A nanobody against a Pseudomonas VOC family protein

The surface our nanobody covered, on a VOC family protein from Pseudomonas, was a helix with the loops and strands beside it. The helix offered acidic side chains for hydrogen bonding, followed by a hydrophobic stretch. All the structures and binding changes I describe were predicted by computation, and none was observed in an experiment.

The target sequence was: MIGYVMLGVDDLSKAREFYDPLLAKLGAIPGDWSSERSTFYVSQPGKPMFAITKPYDGEPASAGNGTMVALPCASPALVDDIYAWVLANGASDEGAPGERGGEGSGFYGCYFRDALGNKLCVFNYAA

The starting nanobody was: QVQLQESGGGLVQPGGSLRLSCIASGRTSDISTMGWFRQVPGKERTFVSGINLETDTAYYVNSVKGRFTISRDRAKNTVYLQMNSLKPEDTAVYYCAAFVSSKRKAYWGQGTQVTVSS

In silico complex, binder last:
Amino acid sequence: MIGYVMLGVDDLSKAREFYDPLLAKLGAIPGDWSSERSTFYVSQPGKPMFAITKPYDGEPASAGNGTMVALPCASPALVDDIYAWVLANGASDEGAPGERGGEGSGFYGCYFRDALGNKLCVFNYAA
Amino acid sequence: QVQLQESGGGLVQPGGSLRLSCIASGRTSDISTMGWFRQVPGKERTFVSGINLETDTAYYVNSVKGRFTISRDRAKNTVYLQMNSLKPEDTAVYYCAAFVSSKRKAYWGQGTQVTVSS
């Protein structure tokens, strides 16, 4: 259903220092849609892409209140590792790894914001 | 379930050192990551340092890099935080945390006070 999601950043090179390693841990690398203004992270052909971009209008980027991007993660242990990594690399804490949606839901996730304030979730879902 | 007990807090002068310990007990075999958080009254608990127990990869926030060292003793199920070159802004209650991914839970200790004051 989603083709790609795009978040604004002010300095693409600096933002890539955070997002390149993060997306690599999730199995995604910069792909062919990338340019000097935008980086598109690709996991597999036909899967949604995650992108960061300098705003088209040239104005400073801002985080959208109430917006969040949730990124799937291969295991609960990797969720734990990513949480520690992002907080060590400039992210703000928005929720330690834990179950959400009630006991037995199968959802295990953590929440954080990048340096600009864009909110993200990294999660593992098990049946 | 996992129970965590912190120790090693105290009063120290600026530039001094403390070593915090966190002993994990109970069902500890599935702990994926342990770490230290700190909290100043009236503020939210913030991450300080963590260690991945599978890889021994250590993580630090920028404000403590070069001054704090996290380590662990596998045989004793203990994680340590060596805090050197302490500053007044390091004053906080320090909490140990253990993330148990198989249980989809985080466990927290009761906290140990660190006060850096001349």

I number residues sequentially along each chain, without an antibody scheme. At the start, the binder's CDR1 and CDR2 loops met target Asp80 and Asp81, its framework residues Phe37 and Phe47 lay further along the helix, and CDR3 reached across to target Pro97 and Tyr108. Each round mutated the best design so far, which I call the reference.

1. We began with Ser32His, Ser101Tyr, Arg104Val and Lys105Val. Binder Ser32 had hydrogen-bonded to target Asp80, and Ser101 had rested on target Pro76 and Ala77. Binder Arg104 had bonded to the target's Gly106 backbone and leaned on its Tyr108, which Lys105 grazed. Predicted affinity for this variant went down sharply. It could not be placed reliably on the target, and I could not single out one mutation as the cause.

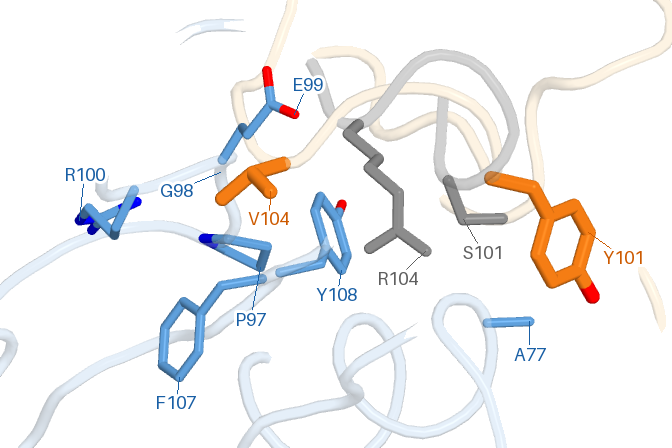
Arg104Val and Ser101Tyr are overlaid on the reference pose, with old side chains gray, new ones orange, and target residues including Ala77, Glu99 and Tyr108 blue. Throughout, dashed lines are the polar contacts of just the one model drawn; the description keeps to bonds found in a majority of the models.

2. Next came Thr33His in CDR1, where threonine had only brushed target Asp80 and Asp81. Computed affinity following this mutation turned out higher, making it the reference. Histidine lay against both aspartates and hydrogen-bonded to Asp81, so its longer polar side chain probably closed a gap. Elsewhere, binder Phe37 and Arg104 gained contacts.

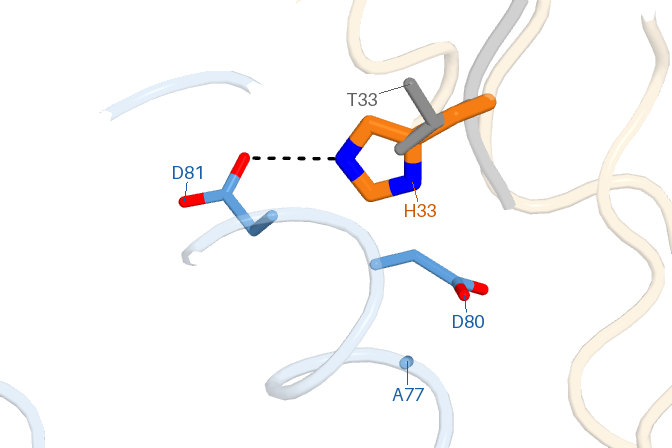
Thr33His is shown with target Ala77, Asp80 and Asp81.

3. Lys103Leu replaced a CDR3 lysine that had no lasting contact with the target. Introduced into the binder, it improved predicted affinity and was kept. Leucine made no lasting contact either, so the contacts left this gain unexplained.

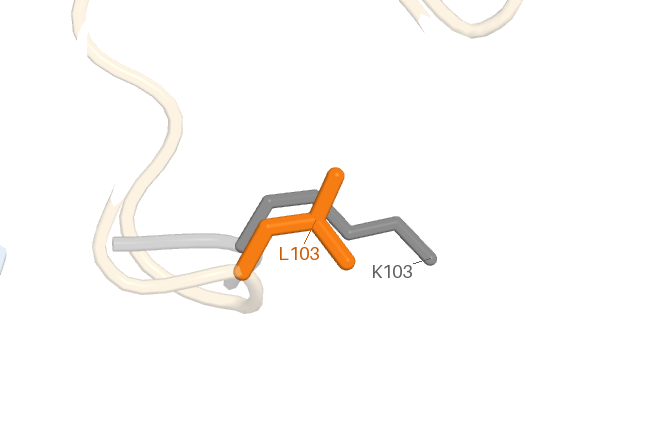
Lys103Leu is shown, with no target residue near enough to draw.

4. This round combined Ser32Thr, Phe99Leu, Val100Ser and Lys105Arg. Binder Ser32 had bonded to target Asp80, and Phe99, in CDR3, had covered target Asp80, Ala96 and Pro97. Binder Val100 had lacked a steady partner, while Lys105 had formed a salt bridge with target Glu103. In this binder, the set boosted modelled binding and was carried forward. Thr32 kept the hydrogen bond and pressed against Asp80, Leu99 traded target Ala96 for Tyr83, and Ser100 and Arg105 made only glancing contacts. The backbone of binder Ser101 now bonded to Asp80 too. Perhaps CDR3 had settled more snugly against the helix, though no mutation could take the credit alone.

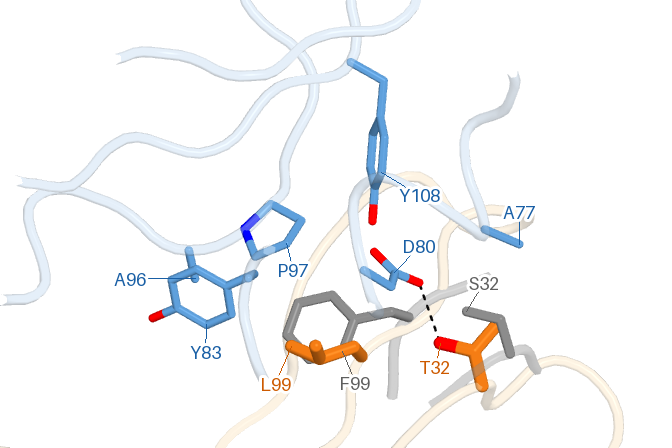
Phe99Leu and Ser32Thr appear among target residues including Asp80, Tyr83 and Pro97.

5. Then came Ser100Thr and Ser101Ile. Binder Ser100 had skimmed target Asp80 and Tyr108, while Ser101 had sat against target Pro76 and Tyr108, its backbone bonded to Asp80. These mutations within CDR3 strongly disfavored predicted binding, and no dependable complex emerged. Both added a branch close to the backbone, which may have crowded this part of the loop.

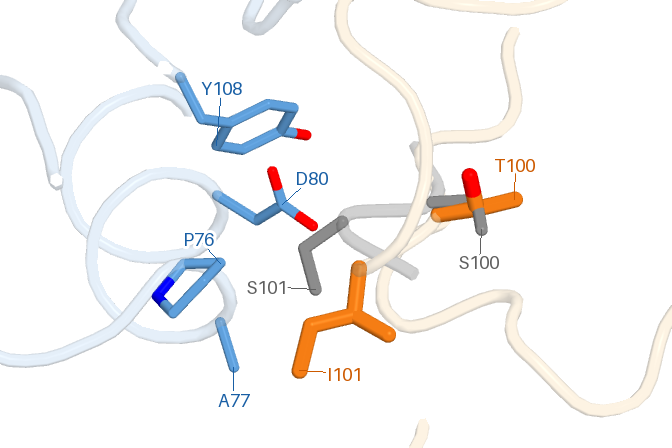
Ser101Ile and Ser100Thr are overlaid on the reference pose beside target Pro76, Ala77, Asp80 and Tyr108.

6. Tyr59Lys was paired with Leu99Phe. Binder Tyr59, in CDR2, had hydrogen-bonded to target Asp81 and lain across Ala84, Trp85 and Ala88; binder Leu99 had touched target Asp80, Tyr83 and Pro97. In this variant, the predicted interaction was greatly weakened, and its geometry was uncertain. Earlier references had carried Phe99, so losing the tyrosine seemed the likelier cause, though this round did not isolate it.

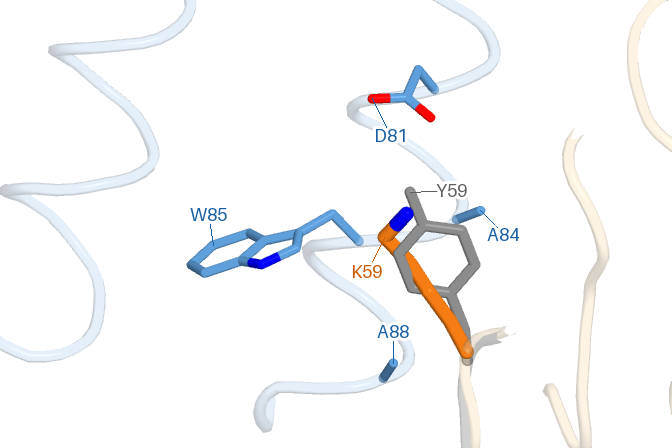
Tyr59Lys is shown with target Asp81, Ala84, Trp85 and Ala88.

7. Tyr59Leu, on its own, put a purely hydrophobic side chain where tyrosine had spanned target Asp81, Ala84, Trp85 and Ala88. Predicted affinity fell steeply, leaving no trustworthy placement. Hydrophobicity alone was apparently insufficient, since leucine offered neither the flat ring nor the hydroxyl.

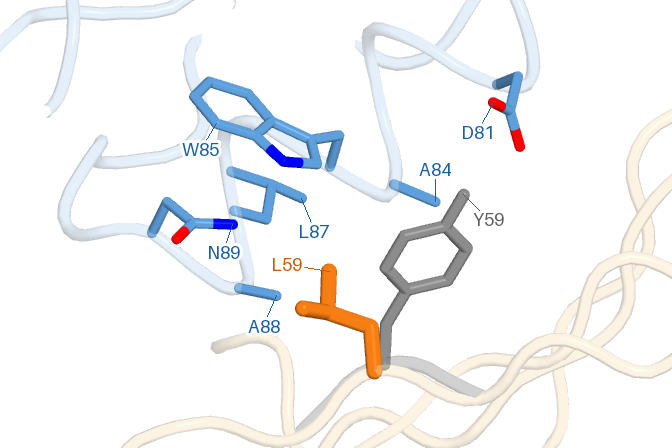
Tyr59Leu is overlaid on the reference pose near target residues including Asp81, Ala84 and Trp85.

8. Here the mutations were Tyr59His, Leu99Gln, Ser101Thr and Ala106Tyr. The old tyrosine, leucine and serine had all gripped the target helix, while the alanine had lightly touched target Ala96 and Pro97. Computed affinity following these changes turned out far lower. With no reliable structure, I could not separate the effects of a shorter ring, a more polar position 99 and added bulk in CDR3.

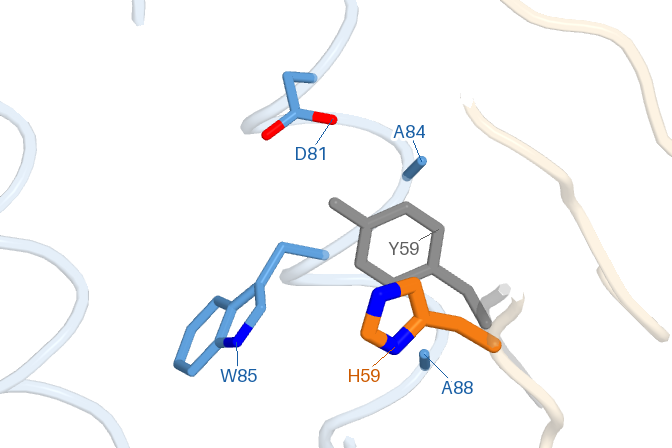
Tyr59His is overlaid on the reference pose with target Asp81, Ala84, Trp85 and Ala88.

9. Ala58Leu in CDR2 came with Ala106Ser in CDR3. The first alanine had made no consistent contact, and the second had grazed target Ala96 and Pro97. Introduced together, they improved predicted affinity and gave us a new reference. Yet Leu58 found no steady partner, and Ser106 grazed the same residues. Binder Glu44 also came near target Glu94, normally an unfavorable pairing of like charges, so the contacts did not account for the gain.

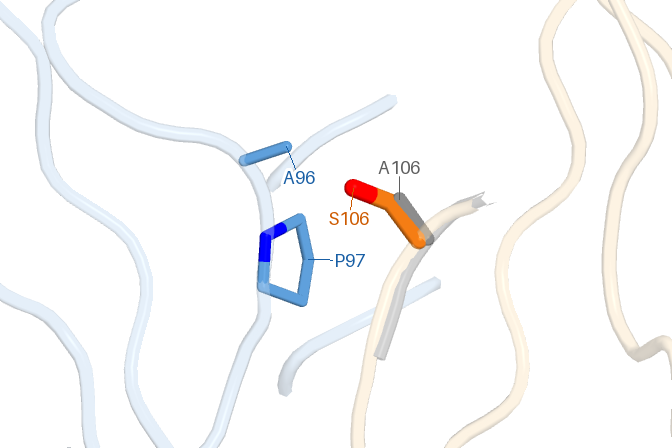
Ala106Ser is shown beside target Ala96 and Pro97.

10. Leu99Met and Ser101Ala followed. The leucine had nestled against target Asp80, Tyr83 and Pro97, and the serine against target Pro76 and Tyr108. In this binder, the pair reduced modelled binding and was dropped. Methionine kept leucine's partners, while alanine exchanged Tyr108 for target Ala77 and retained the backbone bond to Asp80. Binder Ser106 even gained a hydrogen bond to the Pro97 backbone, so the contacts offered no clear cause.

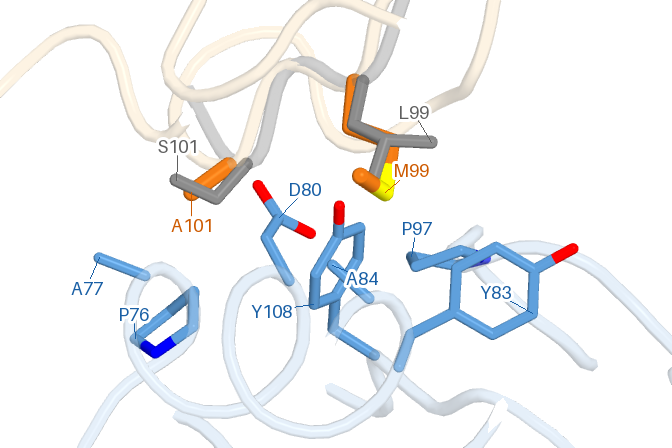
Ser101Ala and Leu99Met appear with target residues including Pro76, Asp80, Tyr83 and Pro97.

11. Ser101Ala was then made alone, removing the hydroxyl beside target Pro76 and Tyr108. This mutation had a roughly neutral influence on predicted binding, and the reference stood. Alanine again touched target Pro76 and Ala77 and kept its backbone bond, although binder Thr32 lost its packing against target Asp80. I inferred that the hydroxyl was dispensable, and that methionine had probably caused the previous loss, perhaps through its shape or flexibility.

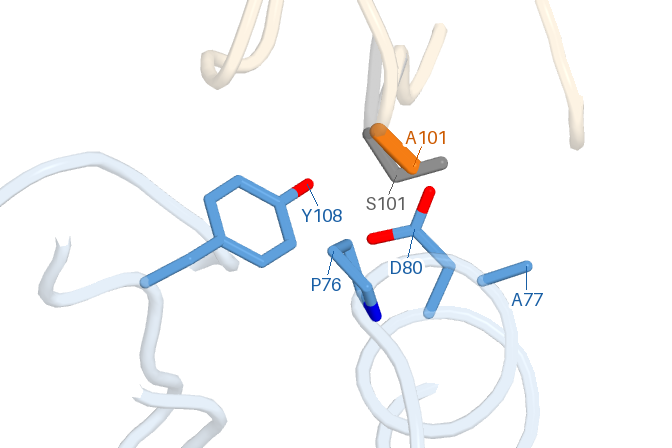
Ser101Ala is shown with target Pro76, Ala77, Asp80 and Tyr108.

12. This round brought Thr32Ser, Tyr59Asp, Leu99Phe and Ser100Leu. The threonine and tyrosine had bonded to target Asp80 and Asp81 respectively, the leucine had lain against target Tyr83, and the serine's backbone had by now bonded to target Tyr108. In this variant, the computed interaction was severely weakened, with no credible arrangement on the target. An aspartate facing Asp81 could have been repelled, but the other mutations may have contributed.

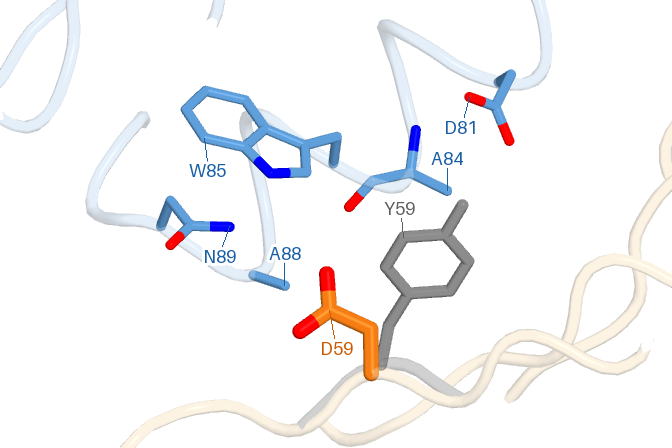
Tyr59Asp is overlaid on the reference pose near target residues including Asp81, Trp85 and Ala88.

13. His33Asn replaced the histidine that had leaned on target Asp80 and Asp81 and bonded to the latter. Predicted affinity stayed about the same, so the reference kept histidine. Asparagine preserved the Asp80 packing and the Asp81 hydrogen bond, and binder Ser101 gained a bond to the target's Ala77 backbone. A donor that reached Asp81 seemed to matter more than a ring.

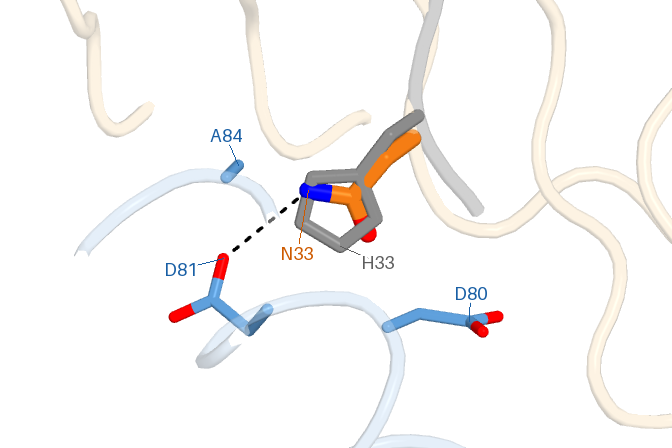
His33Asn is shown with target Asp80, Asp81 and Ala84.

14. Tyr59Leu returned with Leu99Thr, Arg104Tyr and Ser106Asp. Binder Tyr59 and Leu99 had lain on the helix, and Ser106 had brushed target Ala96 and Pro97. Binder Arg104 had formed a salt bridge with target Glu99, bonded to the Gly106 backbone and rested on Tyr108. Expected affinity following these mutations turned out much lower, and the new contacts could not be established. Tyr59Leu had already been costly alone, so we learned little about its companions.

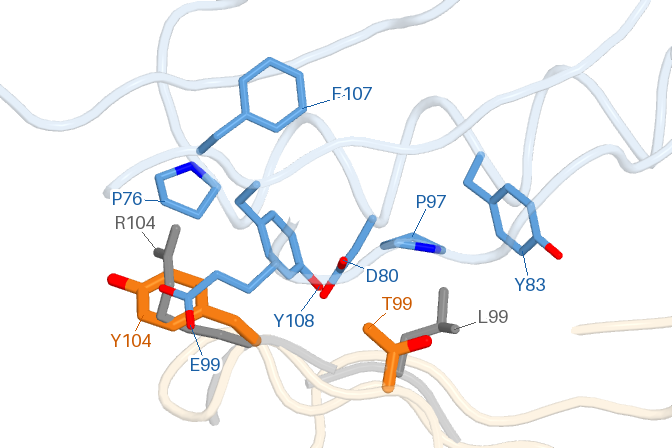
Arg104Tyr and Leu99Thr are overlaid on the reference pose among target residues including Tyr83, Glu99 and Tyr108.

15. Tyr59Gly removed the side chain that had bonded to target Asp81 and covered Ala84, Trp85 and Ala88. Introduced into the binder, it badly compromised predicted affinity, and no convincing complex formed. As with leucine, the likely cost was losing a residue that supplied both broad packing and a hydrogen bond.

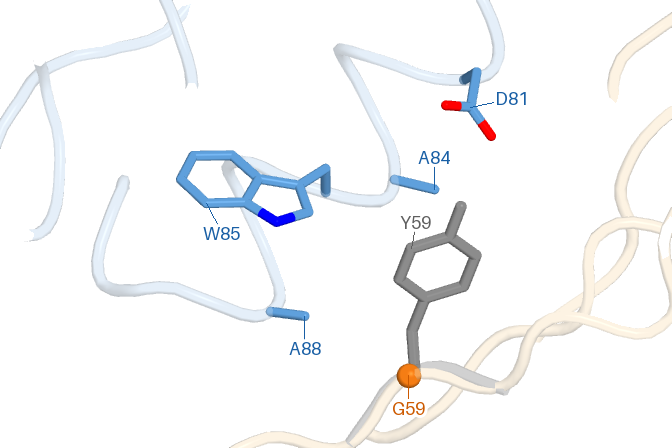
Tyr59Gly is overlaid on the reference pose with target Asp81, Ala84, Trp85 and Ala88.

The best design was therefore the reference from round 9, predicted to bind far better than the start. It carried Ser32Thr, Thr33His, Ala58Leu, Phe99Leu, Val100Ser, Lys103Leu, Lys105Arg and Ala106Ser, and its interface was modelled with confidence.

Its sequence was: QVQLQESGGGLVQPGGSLRLSCIASGRTSDITHMGWFRQVPGKERTFVSGINLETDTLYYVNSVKGRFTISRDRAKNTVYLQMNSLKPEDTAVYYCAALSSSLRRSYWGQGTQVTVSS

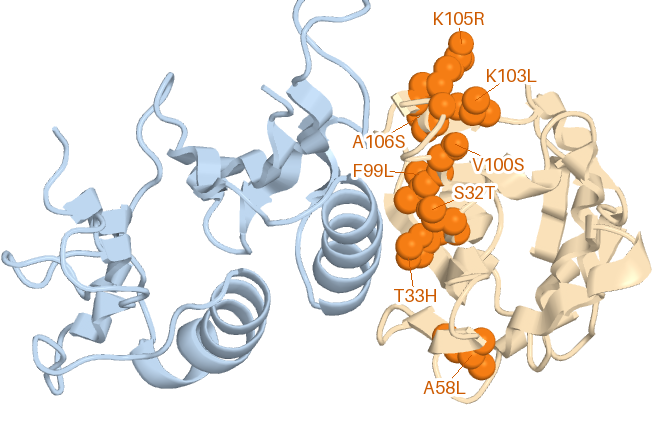
The whole final complex shows the target in pale blue and the binder in pale orange, with side chains that differ from the start as orange spheres.

So what did this target want? The predictions favored hydrogen-bond donors around its Asp80 and Asp81, supplied by binder Thr32, Asn52, histidine or asparagine at 33, and the backbone at 101. Most clearly, they favored tyrosine at binder position 59, joining Asp81 to the hydrophobic stretch of the helix. Binder Phe37, Phe47 and Leu99 covered the neighboring nonpolar surface, a small serine or alanine suited position 101, and Arg104 paired with target Glu99, although it was never mutated alone. The predictions argued against replacing binder Tyr59 and, less firmly because those mutations came in groups, against methionine at 99 or bulky and branched side chains at 100 and 101.